Designing an antibody against a Parcubacteria plasmid stabilization protein

An aspartate on a helix sits at the heart of this site, where loops from both antibody chains converge. Leucines and a tyrosine form a hydrophobic patch to one side, and glutamates form an acidic edge to the other. The target is a plasmid stabilization protein from the Parcubacteria group, possibly just one domain of it, and the binder is an antibody Fv. All structures and binding outcomes here are computer predictions, not measurements.

Target sequence: MNVQYREKALAQLLKLSLTERKRILDKIDFFAEQEQPLDFAKRLTGHESYRFRIGNYRAIFDIEEGEIVVLLVVKREGAYRNL

Starting design: VH: QVQLVQSGAEVKKPGSSVKVSCKASGYMNIQFFHHWVRQAPGQGLEWIGYIKTKFQFFEYNQKFKDKATITADESTNTAYMELSSLRSEDTAVYYCARGYSRQWYWGQGTLVTVSS VL: DIQMTQSPSTLSASVGDRVTITCSASSSTTRNHWYQQKPGKAPKLLIYTHAHNMSGVPARFSGSGSGTEFTLTISSLQPDDFATYYCHQRRAFEMTFGQGTKVEVK

Backbone model:
């Protein structure tokens, strides 16, 4: 599947260290390359969106027109408890 | 659809430099990486490096870090690679490649010949 | 740095032959890609992530493997399949290619 990043997700990624930013992008690239990328995702409870788990980070995304659209990139702590 | 069109073939003398361009036609995807790959006559594919302008990072193959400089101009949807201090072993076809995930596009290649 | 080593470097075959190309990675990887290149043309992505054919790639092409060992198989070689094949890996967006396997007419 193709991957796009919304401006908020891009801004969150740009605040991370270069090492973390590259690691997160590389992992999302890996998931999107799979035959069934959603096998690596979980649907958010009570929500239409999905998540990828990437170490201590979560990439929150929607499927739009057959593409992965990353909405947020957040740390597990606090983000999970506030969703 | 995206098509990548590279600048024309170049003949250069040893010690000179060359700048190869790679212009995308159609929709510009800010998520793509701008890669360059070379192929010497009768040889395999050799990765030079990339730039990722929206995510503000780049990497070069160690072999090329003092030889190649990759830049991009987002306003013209064009990537560039400049090679410095050209030597005869730099004679090759140079390809641009853009992509992310499973979506990849390649330019037609630019022959750079370095001869006296 | 992951190094990719292909075998054989050159392979002579006839139409209808089963062709197998191998690729060894210097360390374990979860993904390997295969490119096809014909003379005077840009490389074409054939197989992504070990075993998945790109759209329009005939079913006679198959990829397999995991860890450090990967194979590309052409079940019945066709005239259009005489080309050079590269295994490829992209980790942290750094591309690594094997040295290539030229499949030529016997």
């Amino acid at each position: 599947m193709n991957v796009q990043y919304r401006e908020k997700a891009l801004a969150q990624l740009l605040k991370l260290s270069l090492t973390e930013r590259k690691r997160i992008l590389d992992k999302i690239d890996f998931f999107a390359e799979q035959e069934q990328p959603l096998d690596f995702a979980k649907r958010l409870t009570g929500h239409e969106s999905y998540r990828f788990r990437i170490g201590n980070y979560r990439a929150i995304f929607d499927i739009e027109e057959g593409e992965i659209v990353v909405l947020l990139v957040v740390k597990r702590e606090g983000a999970y408890r506030n969703l | 659809q995206v098509q990548l069109v590279q600048s024309g073939a170049e003949v250069k003398k040893p010690g000179s430099s060359v700048k190869v361009s790679c212009k995308a036609s159609g929709y510009m995807n800010i998520q793509f990486f701008h890669h360059w790959v070379r192929q010497a006559p009768g040889q395999g594919l050799e990765w030079i490096g990339y730039i990722k302008t929206k995510f503000q990072f780049f990497e070069y193959n160690q072999k090329f870090k003092d030889k190649a400089t990759i830049t991009a101009d987002e306003s013209t949807n064009t990537a560039y690679m400049e090679l410095s201090s050209l030597r005869s072993e730099d004679t090759a076809v140079y390809y641009c490649a853009r992509g992310y995930s499973r979506q990849w596009y390649w330019g037609q290649g630019t022959l750079v010949t370095v001869s006296s | 740095d992951i190094q990719m080593t292909q075998s054989p470097s050159t392979l002579s075959a006839s139409v209808g032959d089963r062709v197998t190309i191998t690729c060894s990675a210097s360390s374990s990887t979860t993904r390997n890609h295969w490119y096809q290149q014909k003379p005077g043309k840009a490389p074409k992505l054939l197989i992504y992530t070990h075993a998945h054919n790109m759209s329009g790639v005939p079913a006679r092409f198959s990829g397999s493997g995991s860890g450090t060992e990967f194979t590309l198989t052409i079940s019945s070689l066709q005239p259009d399949d005489f080309a050079t094949y590269y295994c490829h890996q992209r980790r942290a967006f750094e591309m690594t290619f094997g040295q290539g396997t030229k499949v030529e007419v016997k």

The prefixes H: and L: mark the antibody's heavy and light chains, each numbered sequentially, and residues without a prefix belong to the target. At the start, the central aspartate, Asp29, meets H:Tyr100, H:Ser101, L:Arg31, L:Arg90 and L:Phe93, while H:Phe55 lies against Tyr5, Leu10, Leu13 and Leu25. Each variant is made from, and compared with, the best design so far.

What does isoleucine in place of H:Lys54, in CDR-H2, do? The edit is predicted to be neutral and is not kept. Lysine only grazes Leu10 and Leu14, whereas isoleucine rests against Leu10. A hydrocarbon side chain suits a leucine neighbor, but this added contact seems too little to matter.

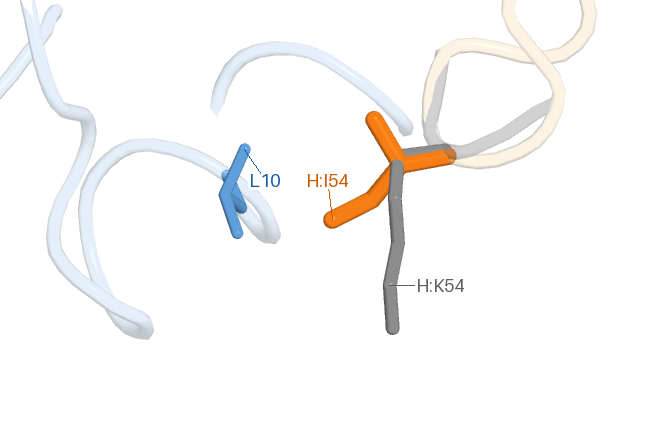
Isoleucine in place of H:Lys54 beside Leu10, with the old side chain in gray, the new one in orange and the target in blue. Only one of the repeated predictions is pictured each time, with dashes for its possible hydrogen bonds; the text goes by what most predictions agree on, which may be fewer bonds.

How about leucine in place of H:Phe57, in the same loop? Computed binding goes up, and this variant becomes the best design so far. Phenylalanine touches Leu18, Arg21, Lys22 and Leu25, while leucine keeps to Arg21 and Lys22. Lost contacts do not explain a gain, though a smaller side chain may fit more easily against the hydrocarbon stems of these basic residues.

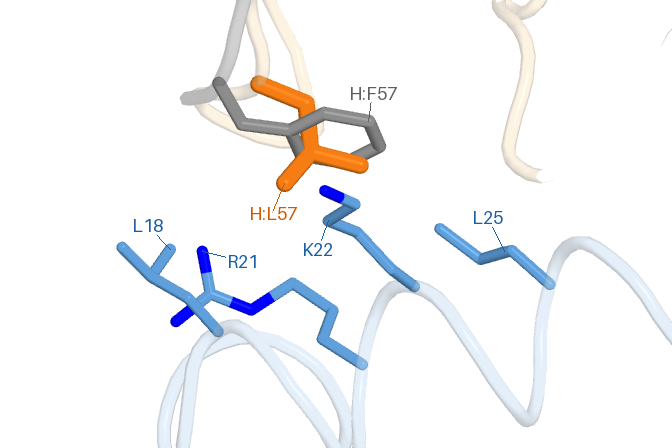
Leucine in place of H:Phe57, with Leu18, Arg21, Lys22 and Leu25.

Does tyrosine in place of L:Thr30, in CDR-L1, change anything? Computed binding stays about level, so threonine remains. The ring settles against Phe30, which threonine hardly reaches. Elsewhere, H:Ser101 loses a hydrogen bond to the Ala32 backbone and L:Tyr48 loses one to Glu35, which may offset the aromatic contact.

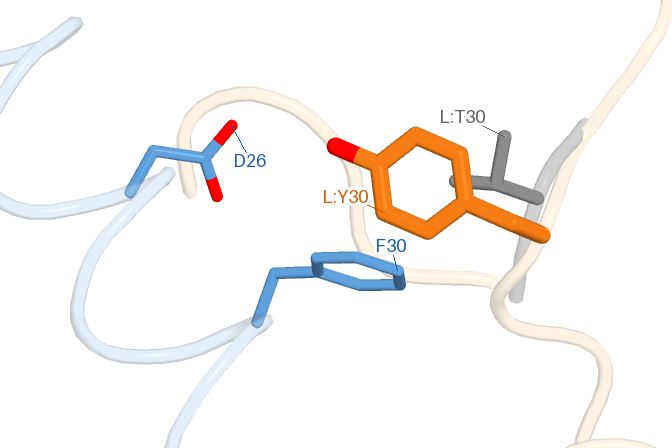
Tyrosine in place of L:Thr30, near Asp26 and Phe30.

What happens with tyrosine in place of H:Lys54? It is predicted to stabilize the complex and is carried forward. Tyrosine lies against both Leu10 and Leu14, which lysine only skims and isoleucine only partly covers. A broad, uncharged ring probably shields this pair of leucines better. H:Gln31 also gains a hydrogen bond to the Val3 backbone.

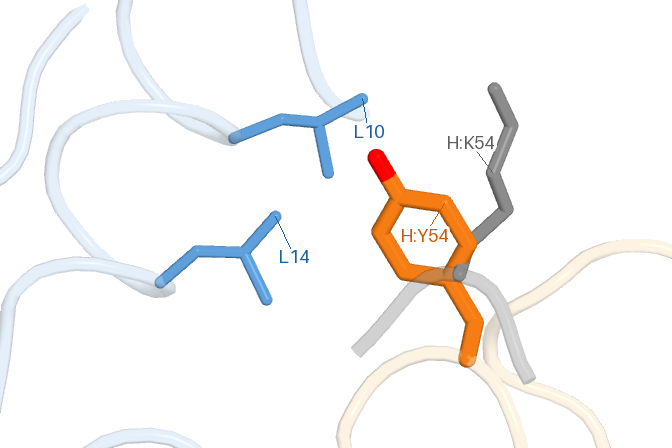
Tyrosine in place of H:Lys54, with Leu10 and Leu14.

What about threonine in place of H:Asn29, in CDR-H1? This edit is predicted to be deleterious and is dropped. Asparagine brushes Val3 and Gln4, and threonine brushes only Gln4. H:Tyr100 loses contact with Asn2 but gains hydrogen bonds elsewhere, so the contacts offer no clear explanation.

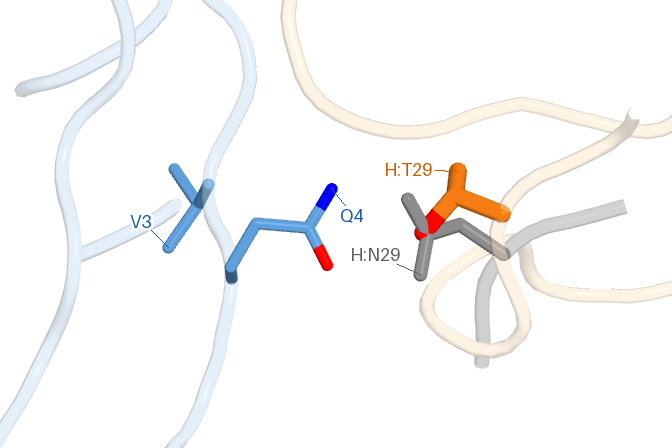
Threonine in place of H:Asn29, near Val3 and Gln4.

How does leucine in place of L:Phe93, in CDR-L3, fare? The prediction is neutral, and phenylalanine stays. Leucine still lies along Asp26 and Asp29 but no longer reaches Phe30, suggesting that this contact between rings is dispensable.

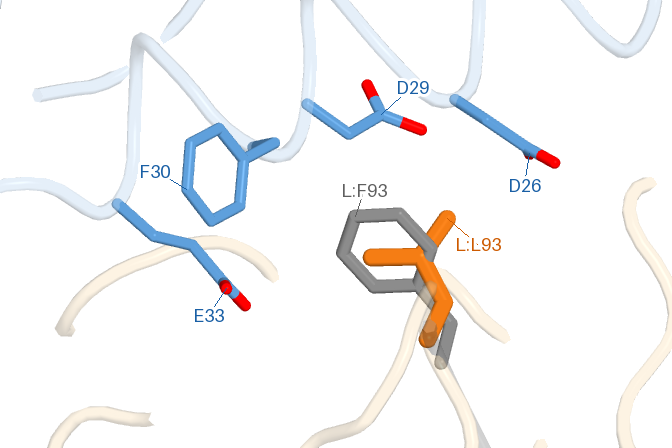
Leucine in place of L:Phe93, with Asp26, Asp29, Phe30 and Glu33.

What follows from aspartate in place of H:Tyr54? Computed binding goes down, and tyrosine is retained. The short acidic side chain scarcely reaches Leu10 or Leu14. It likely leaves them uncovered while bringing a charge to a surface with nothing to balance it.

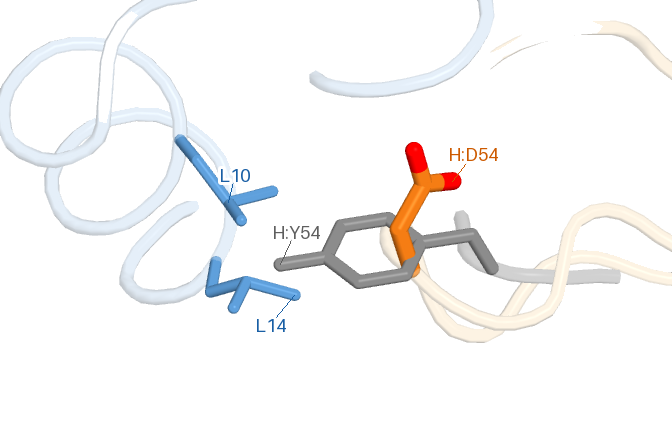
Aspartate in place of H:Tyr54, near Leu10 and Leu14.

And valine in place of H:Phe55, the next residue along? It is predicted to destabilize the complex severely and is set aside. Phenylalanine nestles among Tyr5, Leu10, Arg21 and Leu25. Valine keeps the hydrogen bond from its backbone to Arg21, but otherwise touches only Leu25. Both residues are hydrophobic, so the loss probably reflects valine being too small to fill the space.

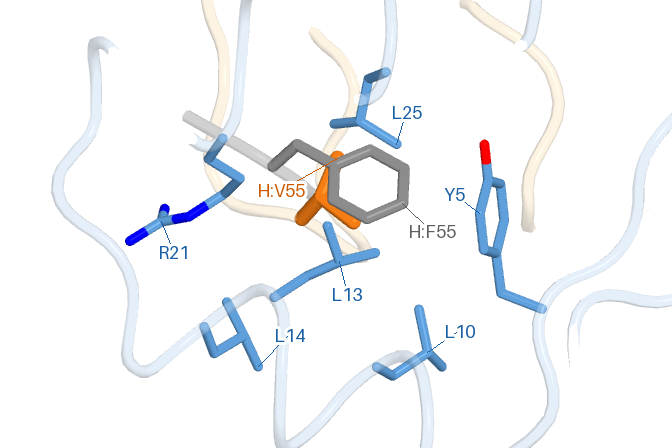
Valine in place of H:Phe55, among Tyr5, Leu10, Leu13, Leu14, Arg21 and Leu25.

What comes of isoleucine in place of H:Leu57 together with arginine in place of the framework residue L:Tyr48? The pair is predicted to boost binding, giving a new best design so far. At H:57, contact shifts from Lys22 and Leu25, where leucine now sits, to Arg21 and Lys22. At L:48, tyrosine's hydrogen bond to Glu33 gives way to a salt bridge with Glu35. A positive charge suits this acidic edge, but neither edit is tested alone, so the credit cannot be divided.

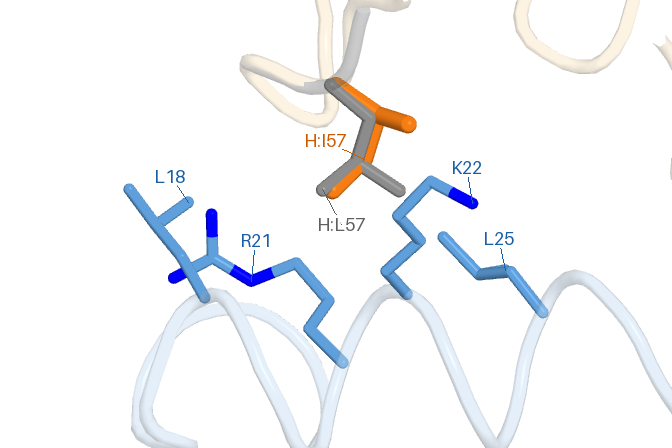
Isoleucine in place of H:Leu57, with Leu18, Arg21, Lys22 and Leu25.

What is the effect of arginine in place of H:Tyr54? It is predicted to diminish binding and is not adopted. Arginine is long, yet like lysine it makes only glancing contact with Leu10 and Leu14. H:Ile30 also loses Leu10, and H:Lys52 loses its salt bridge with Asp29. Charge of either sign appears to serve these leucines less well than tyrosine's ring.

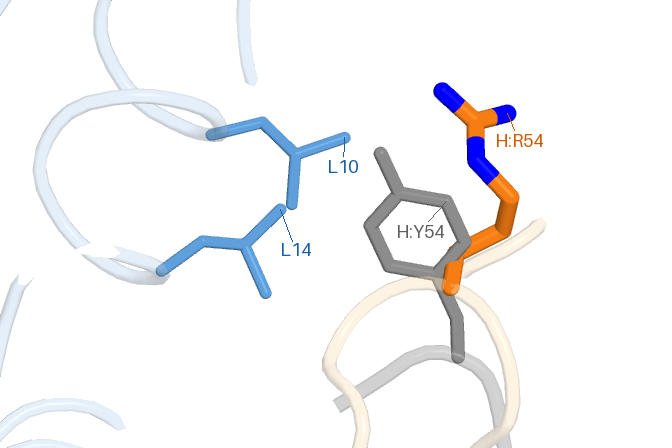
Arginine in place of H:Tyr54, near Leu10 and Leu14.

How does the design respond to methionine in place of H:Gln31, in CDR-H1, plus leucine in place of H:Tyr54? Computed binding falls sharply, and both edits are discarded. Methionine touches Tyr5 but gives up glutamine's hydrogen bond to the Val3 backbone. Leucine holds Leu10 but misses Leu14, much as isoleucine does. Either loss could contribute, and this variant cannot separate them.

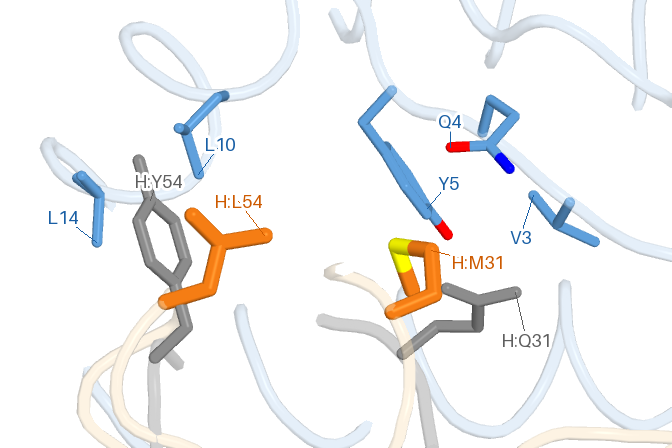
Methionine in place of H:Gln31 and leucine in place of H:Tyr54, with Val3, Gln4, Tyr5, Leu10 and Leu14.

What about histidine in place of H:Tyr50, in CDR-H2, with tyrosine in place of H:Gln103, in CDR-H3? Together they are predicted to be strongly deleterious, and neither is kept. At H:50, light contact with Lys22 and Asp26 gives way to no lasting contact. At H:103, the ring only brushes Asn2, to which glutamine forms a hydrogen bond. H:Arg102 also loses its salt bridge with Glu35. These polar losses may explain the drop, though either edit could be responsible.

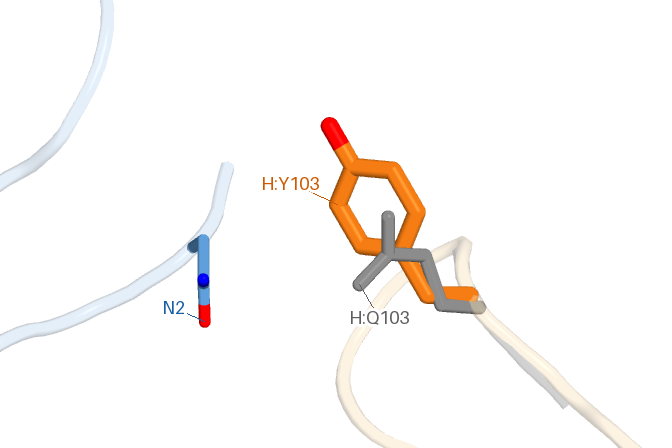
Tyrosine in place of H:Gln103, beside Asn2.

Does methionine in place of L:Phe93 make a difference? Computed binding is essentially unchanged, so the best design so far stands. Methionine covers Asp26, Asp29 and Phe30 as the ring does, and L:His33 gains a hydrogen bond to Glu33. With leucine also tolerated, this position seems to accept a range of sizable hydrophobic residues.

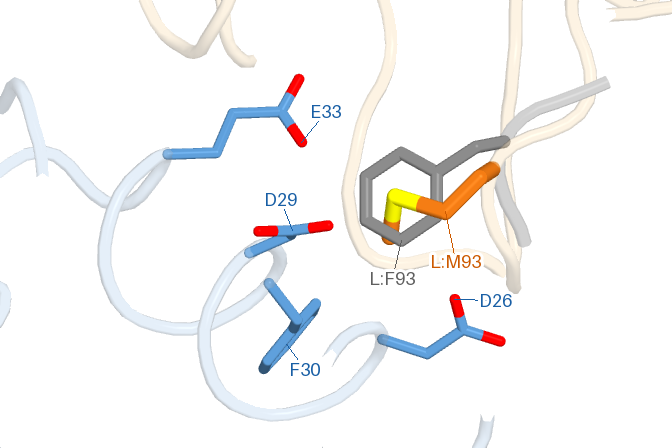
Methionine in place of L:Phe93, with Asp26, Asp29, Phe30 and Glu33.

What happens with lysine in place of H:Tyr100, in CDR-H3, and asparagine in place of L:His52, in CDR-L2? The combination is predicted to destabilize the complex greatly and is left behind. Beforehand, tyrosine lies against Asn2, Val3, Asp29 and Ala32 and forms a hydrogen bond to Asp29, while histidine rests on Glu35. The variant cannot be placed reliably on the target, so its contacts are unknown. Removing such a central ring is a plausible cause, but the histidine edit may contribute too.

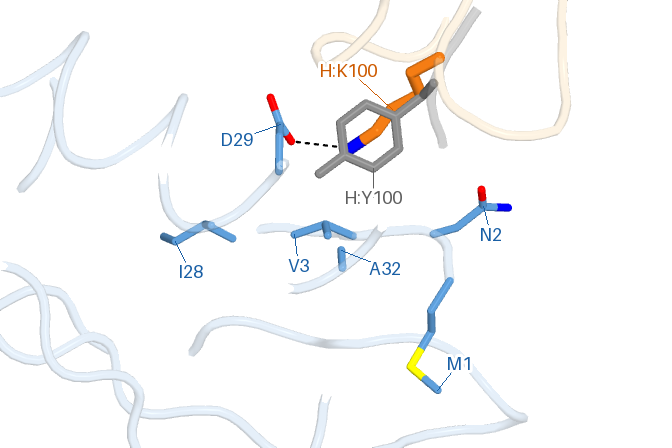
Lysine in place of H:Tyr100, with Met1, Asn2, Val3, Ile28, Asp29 and Ala32.

How does tryptophan in place of H:Gln31 fare? It is predicted to diminish binding, so glutamine stays. Tryptophan spreads over Gln4, Tyr5 and Leu10 and forms a hydrogen bond to Gln4. However, the bond to the Val3 backbone disappears, as it does with methionine, and H:Ile30 loses Leu10. A slim polar side chain may suit this strand better, even though the ring covers more of it.

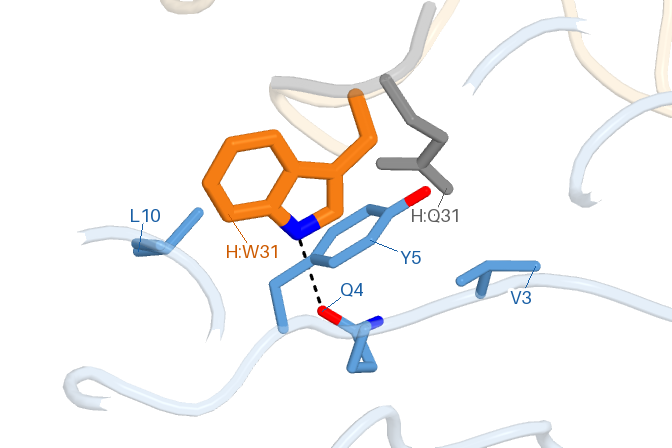
Tryptophan in place of H:Gln31, with Val3, Gln4, Tyr5 and Leu10.

What does histidine in place of H:Ser101, in CDR-H3, do? Computed binding drops steeply, and serine is retained. Serine forms hydrogen bonds to the backbone of Met1 and Ala32, whereas histidine lies against Asn2 and Glu67. Farther away, H:Ile30 and H:Tyr54 both lose Leu10, while CDR-L1 gains contacts with Asp26 and Phe30. This suggests that the ring does not fit serine's space and shifts the whole antibody.

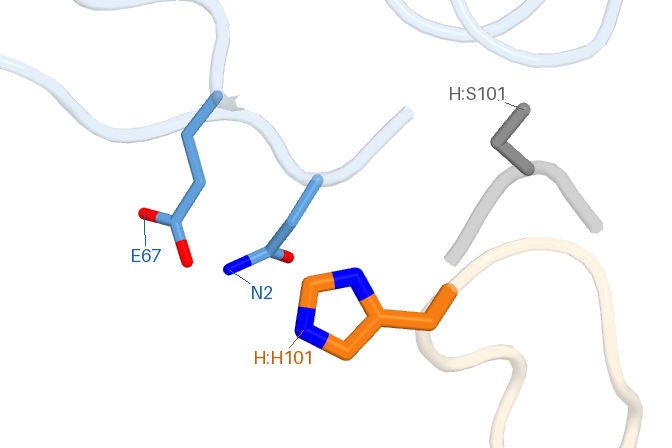
Histidine in place of H:Ser101, with Asn2 and Glu67, and the old binder overlaid on the new pose.

The best design overall carries tyrosine in place of H:Lys54, isoleucine in place of H:Phe57 and arginine in place of L:Tyr48. It is predicted to bind far better than the starting design, and its interface is modelled with confidence.

Final design: VH: QVQLVQSGAEVKKPGSSVKVSCKASGYMNIQFFHHWVRQAPGQGLEWIGYIKTYFQIFEYNQKFKDKATITADESTNTAYMELSSLRSEDTAVYYCARGYSRQWYWGQGTLVTVSS VL: DIQMTQSPSTLSASVGDRVTITCSASSSTTRNHWYQQKPGKAPKLLIRTHAHNMSGVPARFSGSGSGTEFTLTISSLQPDDFATYYCHQRRAFEMTFGQGTKVEVK

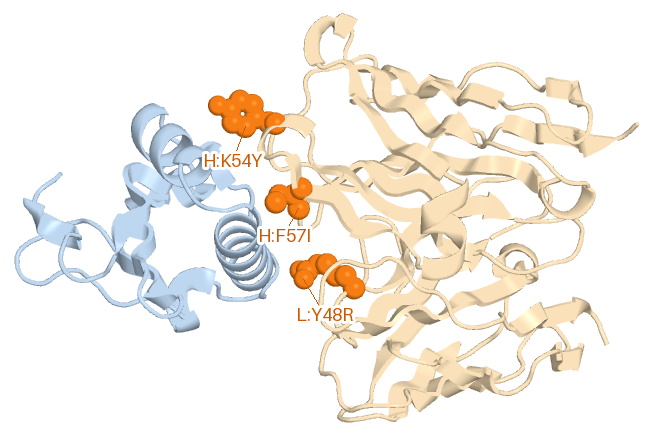
The final complex, with the target in pale blue, the binder in pale orange and the side chains that differ from the start as orange spheres.

On the hydrophobic patch, the predictions favor aromatic rings: tyrosine at H:54 to span Leu10 and Leu14, and phenylalanine at H:55 among Tyr5, Leu10 and Leu25. Beside Arg21 and Lys22, they favor leucine or isoleucine at H:57 over a ring. Near the target's N-terminus, they favor hydrogen bonds to the backbone from glutamine at H:31 and a small serine at H:101. H:Tyr100 and H:Gln103 look worth keeping, though each is changed only alongside another edit.

The acidic residues meet positive partners in the final model, with H:Lys52 at Asp29, L:Arg90 at Glu33, and H:Arg102 and L:Arg48 at Glu35, although no variant isolates these salt bridges. L:30 and L:93 tolerate the substitutions tried. The predictions argue against charge at H:54, a small side chain at H:55, threonine at H:29, and bulky rings at H:31 or H:101.